# Editing a minibinder against a Vanrija protein

The target is a tautomerase cis-CaaD-like domain-containing protein from Vanrija.

Target sequence: MPTYVVRIPAGLLNDAKKDALAQAITEAHHKSTGAPHLFAQVVIDEDSPTRKRYIGGKPQLTAEPGGHVWIRGDIRGGRSAELREDLLRRLAKAAQEITGVSIDNVWVYLSTMEPSTIFEFGDVVPVPDPAKEAAFVAGLAPDVRAKFPNGK

Starting binder: SRLSRRERREVERAAEEQAEASMEAIEDQVERYPGHSPDDAVDAIIEFQAKKLRDPDQRDLARAVLLFLRERLRAYPELLERHDGRLLRYIAQA

The two are predicted to dock like this:
Amino acid sequence: MPTYVVRIPAGLLNDAKKDALAQAITEAHHKSTGAPHLFAQVVIDEDSPTRKRYIGGKPQLTAEPGGHVWIRGDIRGGRSAELREDLLRRLAKAAQEITGVSIDNVWVYLSTMEPSTIFEFGDVVPVPDPAKEAAFVAGLAPDVRAKFPNGK
Amino acid sequence: SRLSRRERREVERAAEEQAEASMEAIEDQVERYPGHSPDDAVDAIIEFQAKKLRDPDQRDLARAVLLFLRERLRAYPELLERHDGRLLRYIAQA
């Protein structure tokens, strides 16, 4: 945790840009929260060509530069409103820069979850606290740790 | 414990690696967060392992991590002194 699901129009990004977007989202989360990078999951969903989206009951204007990007993020609770606004702005900026979509058409939603309800890497995740996060990471199997702290 | 010789060696290797990662985490907390005490990181690591002492599947590894952590903390004798009583109590109850 966090988990970010990114919805984009099919064909908006090639694989290299999808990789760059996932990395930028992971970095944005780290910069706002200080949480280890390995906690962040990013899933990129492309819309089917037949999928319809509506805003205000009207067809979404996907013909304008790059269409529309929607990010839904589940994050651990226990952070301030100021931190959450900073995170929203970093995520939106990262998406705008990578996709070229107008900032008006980049929407980002955050939901908070109690850490006690989240199971990852074989254990219940810690509260957002640097010492408890470090203890959790140190407790990972060495091959798991090696994959995520720079993949070594 | 009914571990084979091979299983005991695997537990010891894993525990030593976790204790090394734990020492790196303790040292990084001071560097990354100026003004933070290393005691918070030591506390978090000890309590993380202590939770696992109640699970038969994790108990042998957790106890071994606490033993190796205690040995590694000898490099920081004042820090070890502040935590050693709790470390020894957890190790003994496992």

All structures and effects of edits here are computed predictions, not measurements.

## Variant 1

Q: The edit is F to Q at position 48, in binder helix 2, where the ring rests against target F136 and G139. Claim: this variant and the starting design bind about equally. True or false?

A: False; predicted binding is far worse. No reliable bound arrangement emerges. Polar glutamine probably cannot replace the ring's hydrophobic contact.

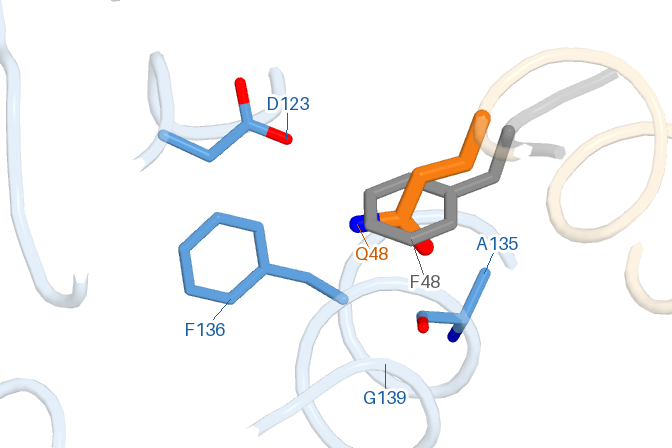
F to Q at position 48 near target A135, F136 and G139, with the old side chain gray, the new one orange and target residues blue. In every panel, a dashed line is a polar contact in that particular model; a bond that most other predictions lack is treated as absent in the text.

## Variant 2

Q: Characterise the effect of E to M at position 17, S to N at 22 and A to G at 41. In helix 1, E17 contacts target P142 and S22 grazes target A138; in helix 2, A41 grazes target A131.

A: Favourable: predicted binding improves, and all three edits are kept. M17 brushes target R145, N22 target A135 and A138, and G41 target A131. Binder E47 and K52 gain salt bridges to target K132 and D123, while binder I45 loses target A135. A small shift in fit may explain the gain, but no single edit can take credit yet.

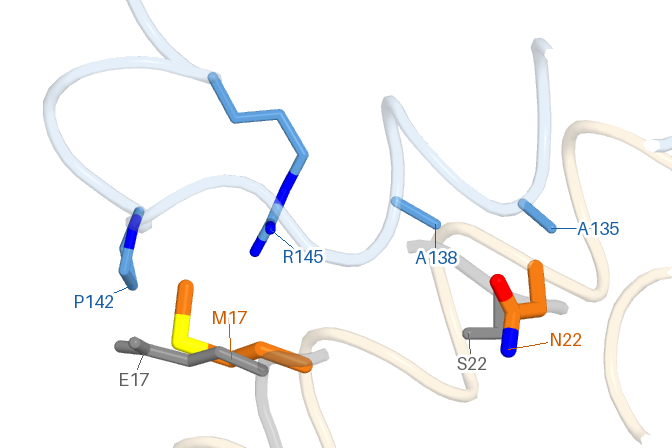
E to M at 17 and S to N at 22, with target A135, A138, P142 and R145.

## Variant 3

Q: Binder N22 lightly touches target A135 and A138. How is binding affected by N back to S at position 22?

A: Negatively, in the prediction, so N22 stays. S22 grazes only target A138. Despite new contacts elsewhere, binder Q18 leaves target A138 and binder E47 loses its salt bridge, which may account for the decline.

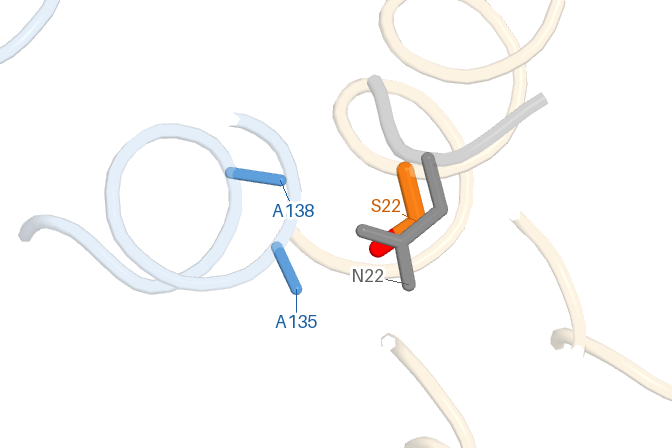
N to S at 22, with target A135 and A138.

## Variant 4

Q: The edits are Q to L at position 18, Q to F at 29 and F to K at 48. In helix 1, Q18 meets target A138 and G139, and Q29 lies against target P130, hydrogen-bonding to its backbone. F48 covers target A135 and F136. Claim: binding matches the best design so far. True or false?

A: False; predicted binding is far worse, with no dependable placement. Swapping the ring for a charge is a plausible cause, though the edits cannot be separated.

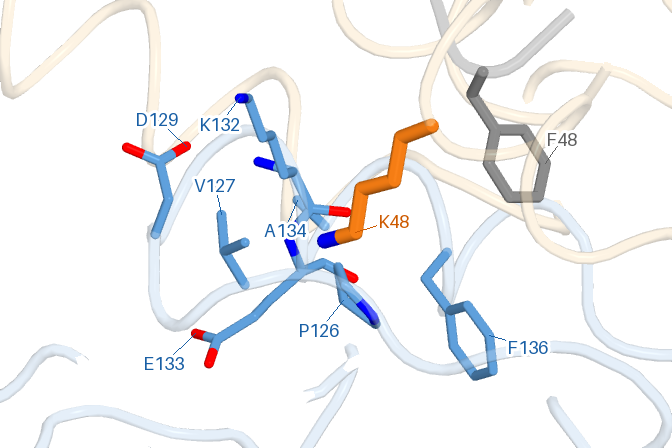
F to K at 48, overlaid on the earlier pose near target K132, E133 and F136.

## Variant 5

Q: Characterise the effect of Q to L at position 29, E to W at 47 and K to Y at 52. Q29 hydrogen-bonds to target P130, while E47 and K52, in helix 2, pair with target K132 and D123.

A: Unfavourable: predicted binding suffers greatly, and docking is uncertain. Trading two salt bridges for bulky aromatics may be responsible.

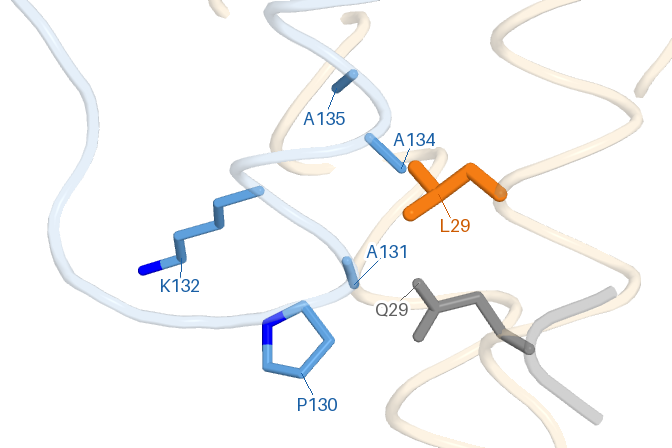
Q to L at 29, overlaid on the earlier pose near target P130, A131 and A134.

## Variant 6

Q: Binder G41 just reaches target A131. How is binding affected by G back to A at position 41?

A: It isn't, really, in the prediction, and G41 stays. A41 makes the same faint contact, so one methyl group seems to matter little here.

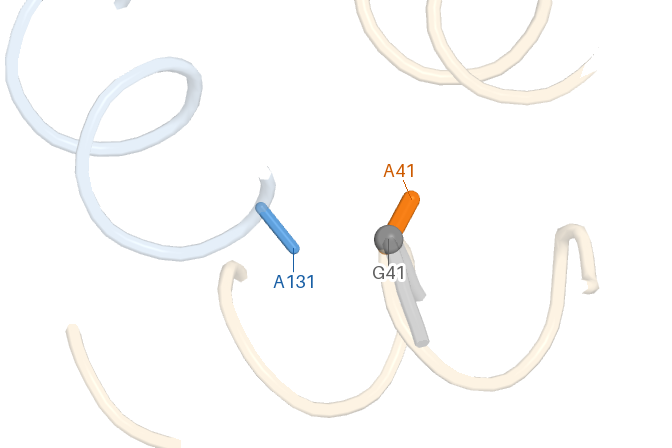
G to A at 41, with target A131.

## Variant 7

Q: The edit is R to W at position 32, in helix 1, where arginine now has no consistent target partner. Claim: binding matches the best design so far. True or false?

A: False; predicted binding is worse. W32 only skims target P130, and the contacts do not explain the loss.

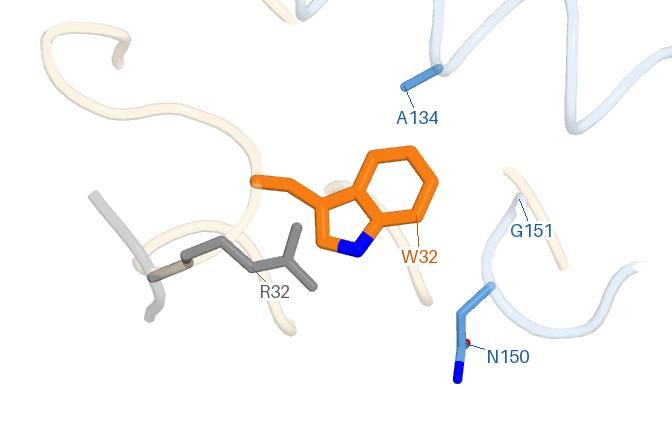
R to W at 32 near target A134, N150 and G151, with the old binder overlaid on the new pose.

## Variant 8

Q: Characterise the effect of A to L at position 25, in helix 1, where alanine lightly touches target A134.

A: Unfavourable: predicted binding suffers badly, and the binder finds no convincing position. The helices probably lie too close here to admit leucine.

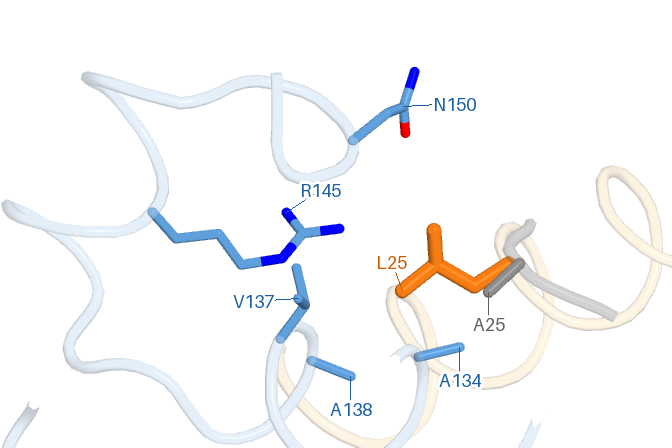
A to L at 25, with target A134, V137 and A138.

## Variant 9

Q: Binder F48 sits against target A135 and F136. How is binding affected by F to N at position 48?

A: Very negatively, in the prediction, with no trustworthy complex. Like glutamine, asparagine offers a polar amide where a broad nonpolar surface seems to be needed.

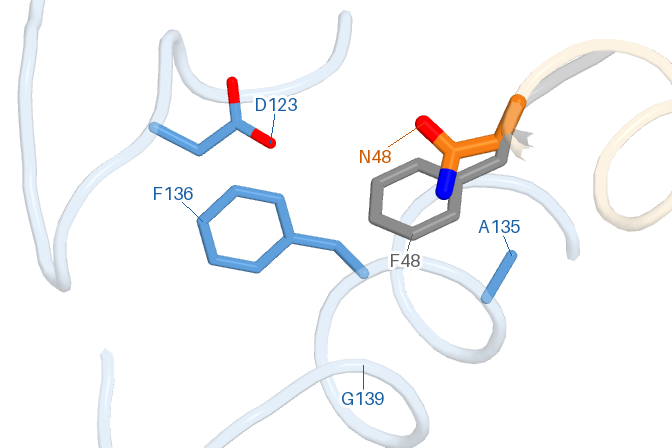
F to N at 48, overlaid on the earlier pose near target A135, F136 and G139.

## Variant 10

Q: The edit is A to V at position 44, in helix 2, where alanine nestles against target A131 and K132. Claim: binding matches the best design so far. True or false?

A: False; predicted binding is far worse, and the placement is unreliable. Branched valine likely crowds a tight junction, and it also suits helices less well.

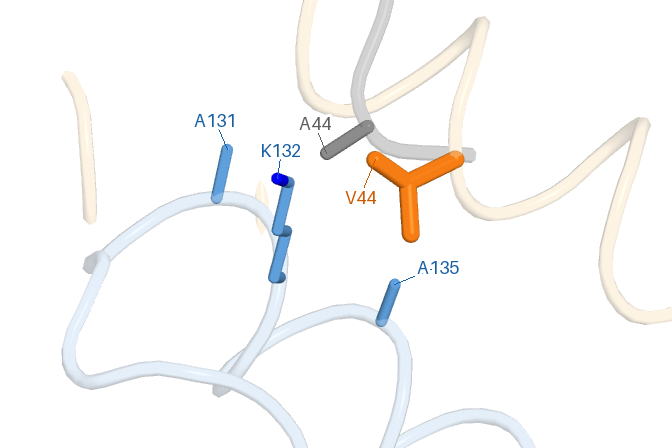
A to V at 44, with target A131, K132 and A135.

## Variant 11

Q: Characterise the effect of Q to I at position 29, where glutamine contacts target P130 and hydrogen-bonds to its backbone.

A: Neutral: predicted binding is about unaltered, so Q29 stays. I29 contacts target P130, A131 and A134, and binder H36 gains target D129 and P130. These gains may simply offset losing the glutamine's hydrogen bond and binder E47's salt bridge.

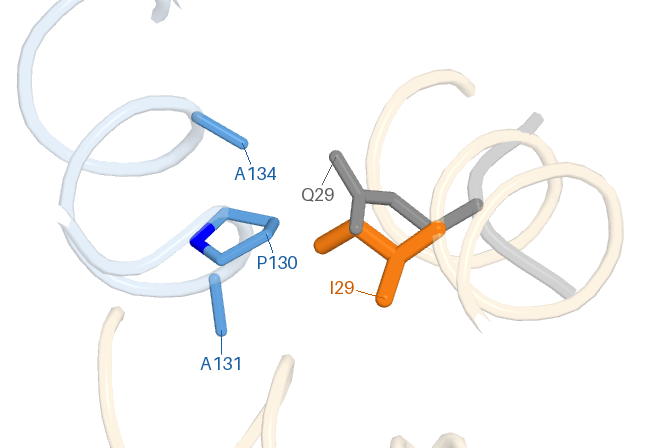
Q to I at 29, with target P130, A131 and A134.

## Variant 12

Q: Binder Q29 still hydrogen-bonds to target P130. How is binding affected by Q to M at position 29?

A: Positively, in the prediction, and M29 is carried forward. It lies against target P130 and A131. In the binder's loop, Y33 gains a hydrogen bond to the backbone of target G34, and H36 meets target P130. Flexible, unbranched methionine may fit this nonpolar patch more easily than isoleucine, and binder E47 keeps its salt bridge.

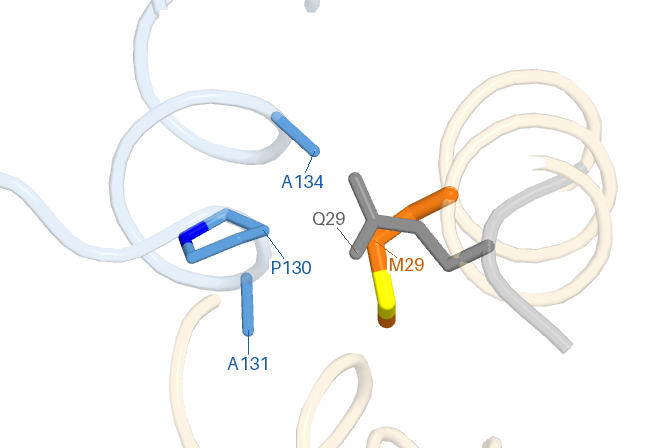
Q to M at 29, with target P130, A131 and A134.

## Variant 13

Q: The edit is again N to S at position 22, now with M29 present. N22 grazes target A135 and A138. Claim: binding matches the best design so far. True or false?

A: False; predicted binding is better, and S22 is kept. It brushes only target A138, while binder I45 regains target A135. The same edit hurt in variant 3, so its effect apparently depends on how the rest of the interface sits.

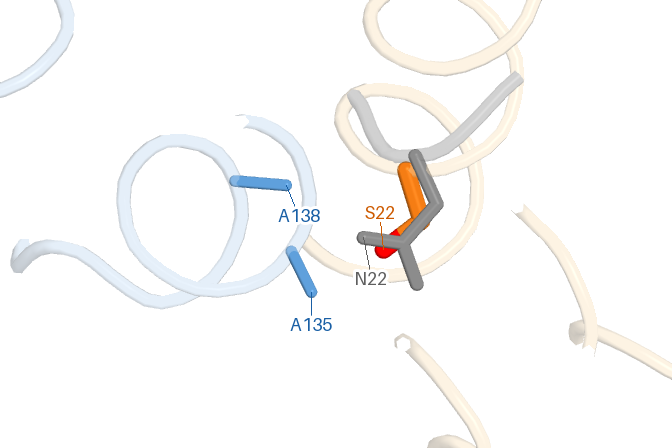
N to S at 22 in the M29 design, with target A135 and A138.

## Variant 14

Q: Characterise the effect of H to W at position 36, E to I at 47 and K to V at 51. H36 contacts target P130, E47 pairs with target K132, and K51, in helix 2, has no regular partner.

A: Unfavourable: predicted binding suffers greatly, with no clear docking position. The larger ring or the lost salt bridge could be responsible.

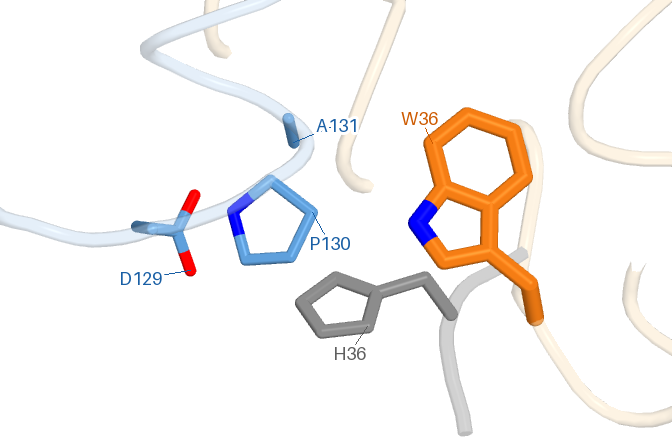
H to W at 36, overlaid on the earlier pose near target D129, P130 and A131.

## Variant 15

Q: Binder A25 contacts target A134, A44 meets target A131 and K132, and F48 covers target A135, F136 and G139. How is binding affected by A to R at position 25, A to Q at 44 and F to L at 48?

A: Very negatively, in the prediction, leaving the complex uncertain. Both alanines probably lack room to grow, so this says little about leucine alone at 48.

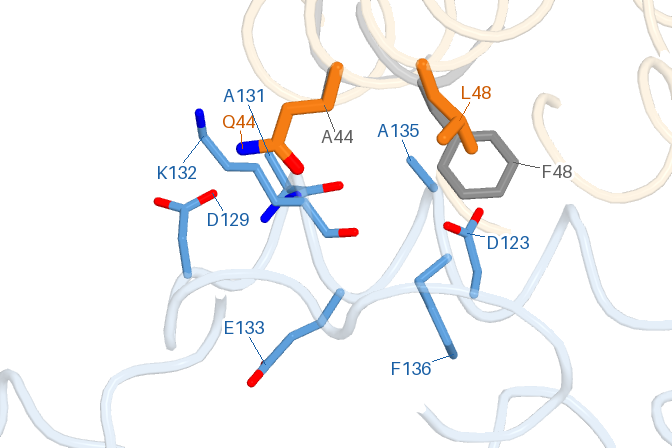
A to Q at 44 and F to L at 48, overlaid on the earlier pose near target A131, K132, A135 and F136.

## Variant 16

Q: The edits, all in helix 2, are I to Y at position 45, K to R at 51 and K to Y at 52. I45 contacts target A135, K51 has no stable partner, and K52 pairs with target D123. Claim: binding matches the best design so far. True or false?

A: False; predicted binding is far worse, with no credible bound arrangement. Crowding at 45 or losing the charge pair at 52 might explain it.

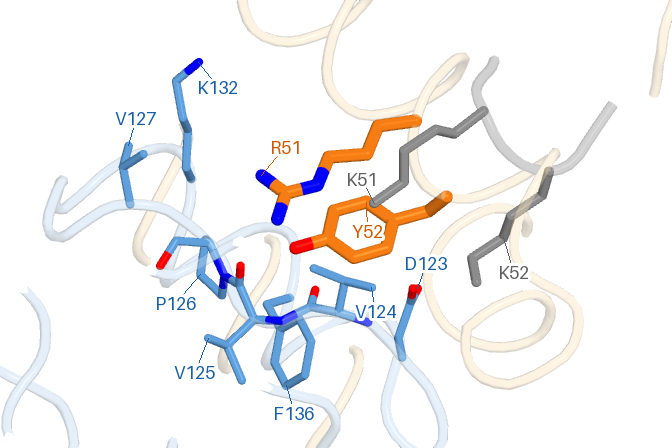
K to R at 51 and K to Y at 52, overlaid on the earlier pose near target D123, K132 and F136.

## The best design overall

Variant 13 is predicted to bind far better than the start, with a confidently modelled interface. It retains E to M at 17, A to G at 41 and Q to M at 29.

Final binder: SRLSRRERREVERAAEMQAEASMEAIEDMVERYPGHSPDDGVDAIIEFQAKKLRDPDQRDLARAVLLFLRERLRAYPELLERHDGRLLRYIAQA

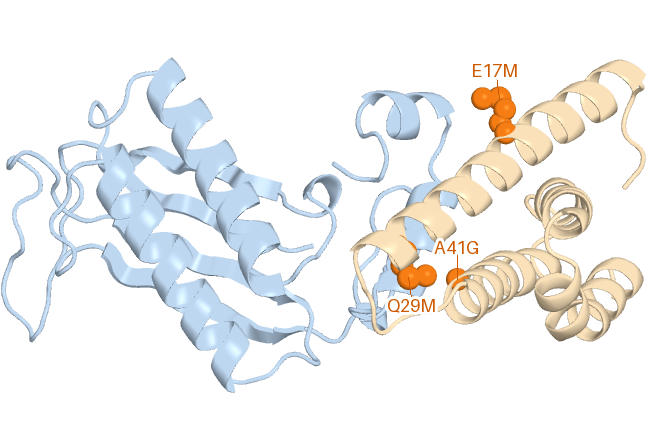
The final complex, with the target pale blue, the binder pale orange and changed side chains as orange spheres.

## What this target wants

The predictions favour two binder helices fitted closely against the largely nonpolar target surface from P130 to G139. They favour phenylalanine at binder position 48, over target A135 and F136, and alanines at 25 and 44, where space appears tight. Methionine at 29 suits target P130, A131 and A134, with binder Y33 and H36 also meeting that proline.

Binder M17, Q18, A21 and I45 extend the contact, and binder E47 and K52 pair with target K132 and D123. None of these was edited alone, so their individual worth is uncertain. Position 41 accepts glycine or alanine, while the choice between serine and asparagine at 22 depends on context.

The predictions argue against polar side chains at 48, larger ones at 25 or 44, tryptophan at 32 and, more tentatively, removing either salt bridge.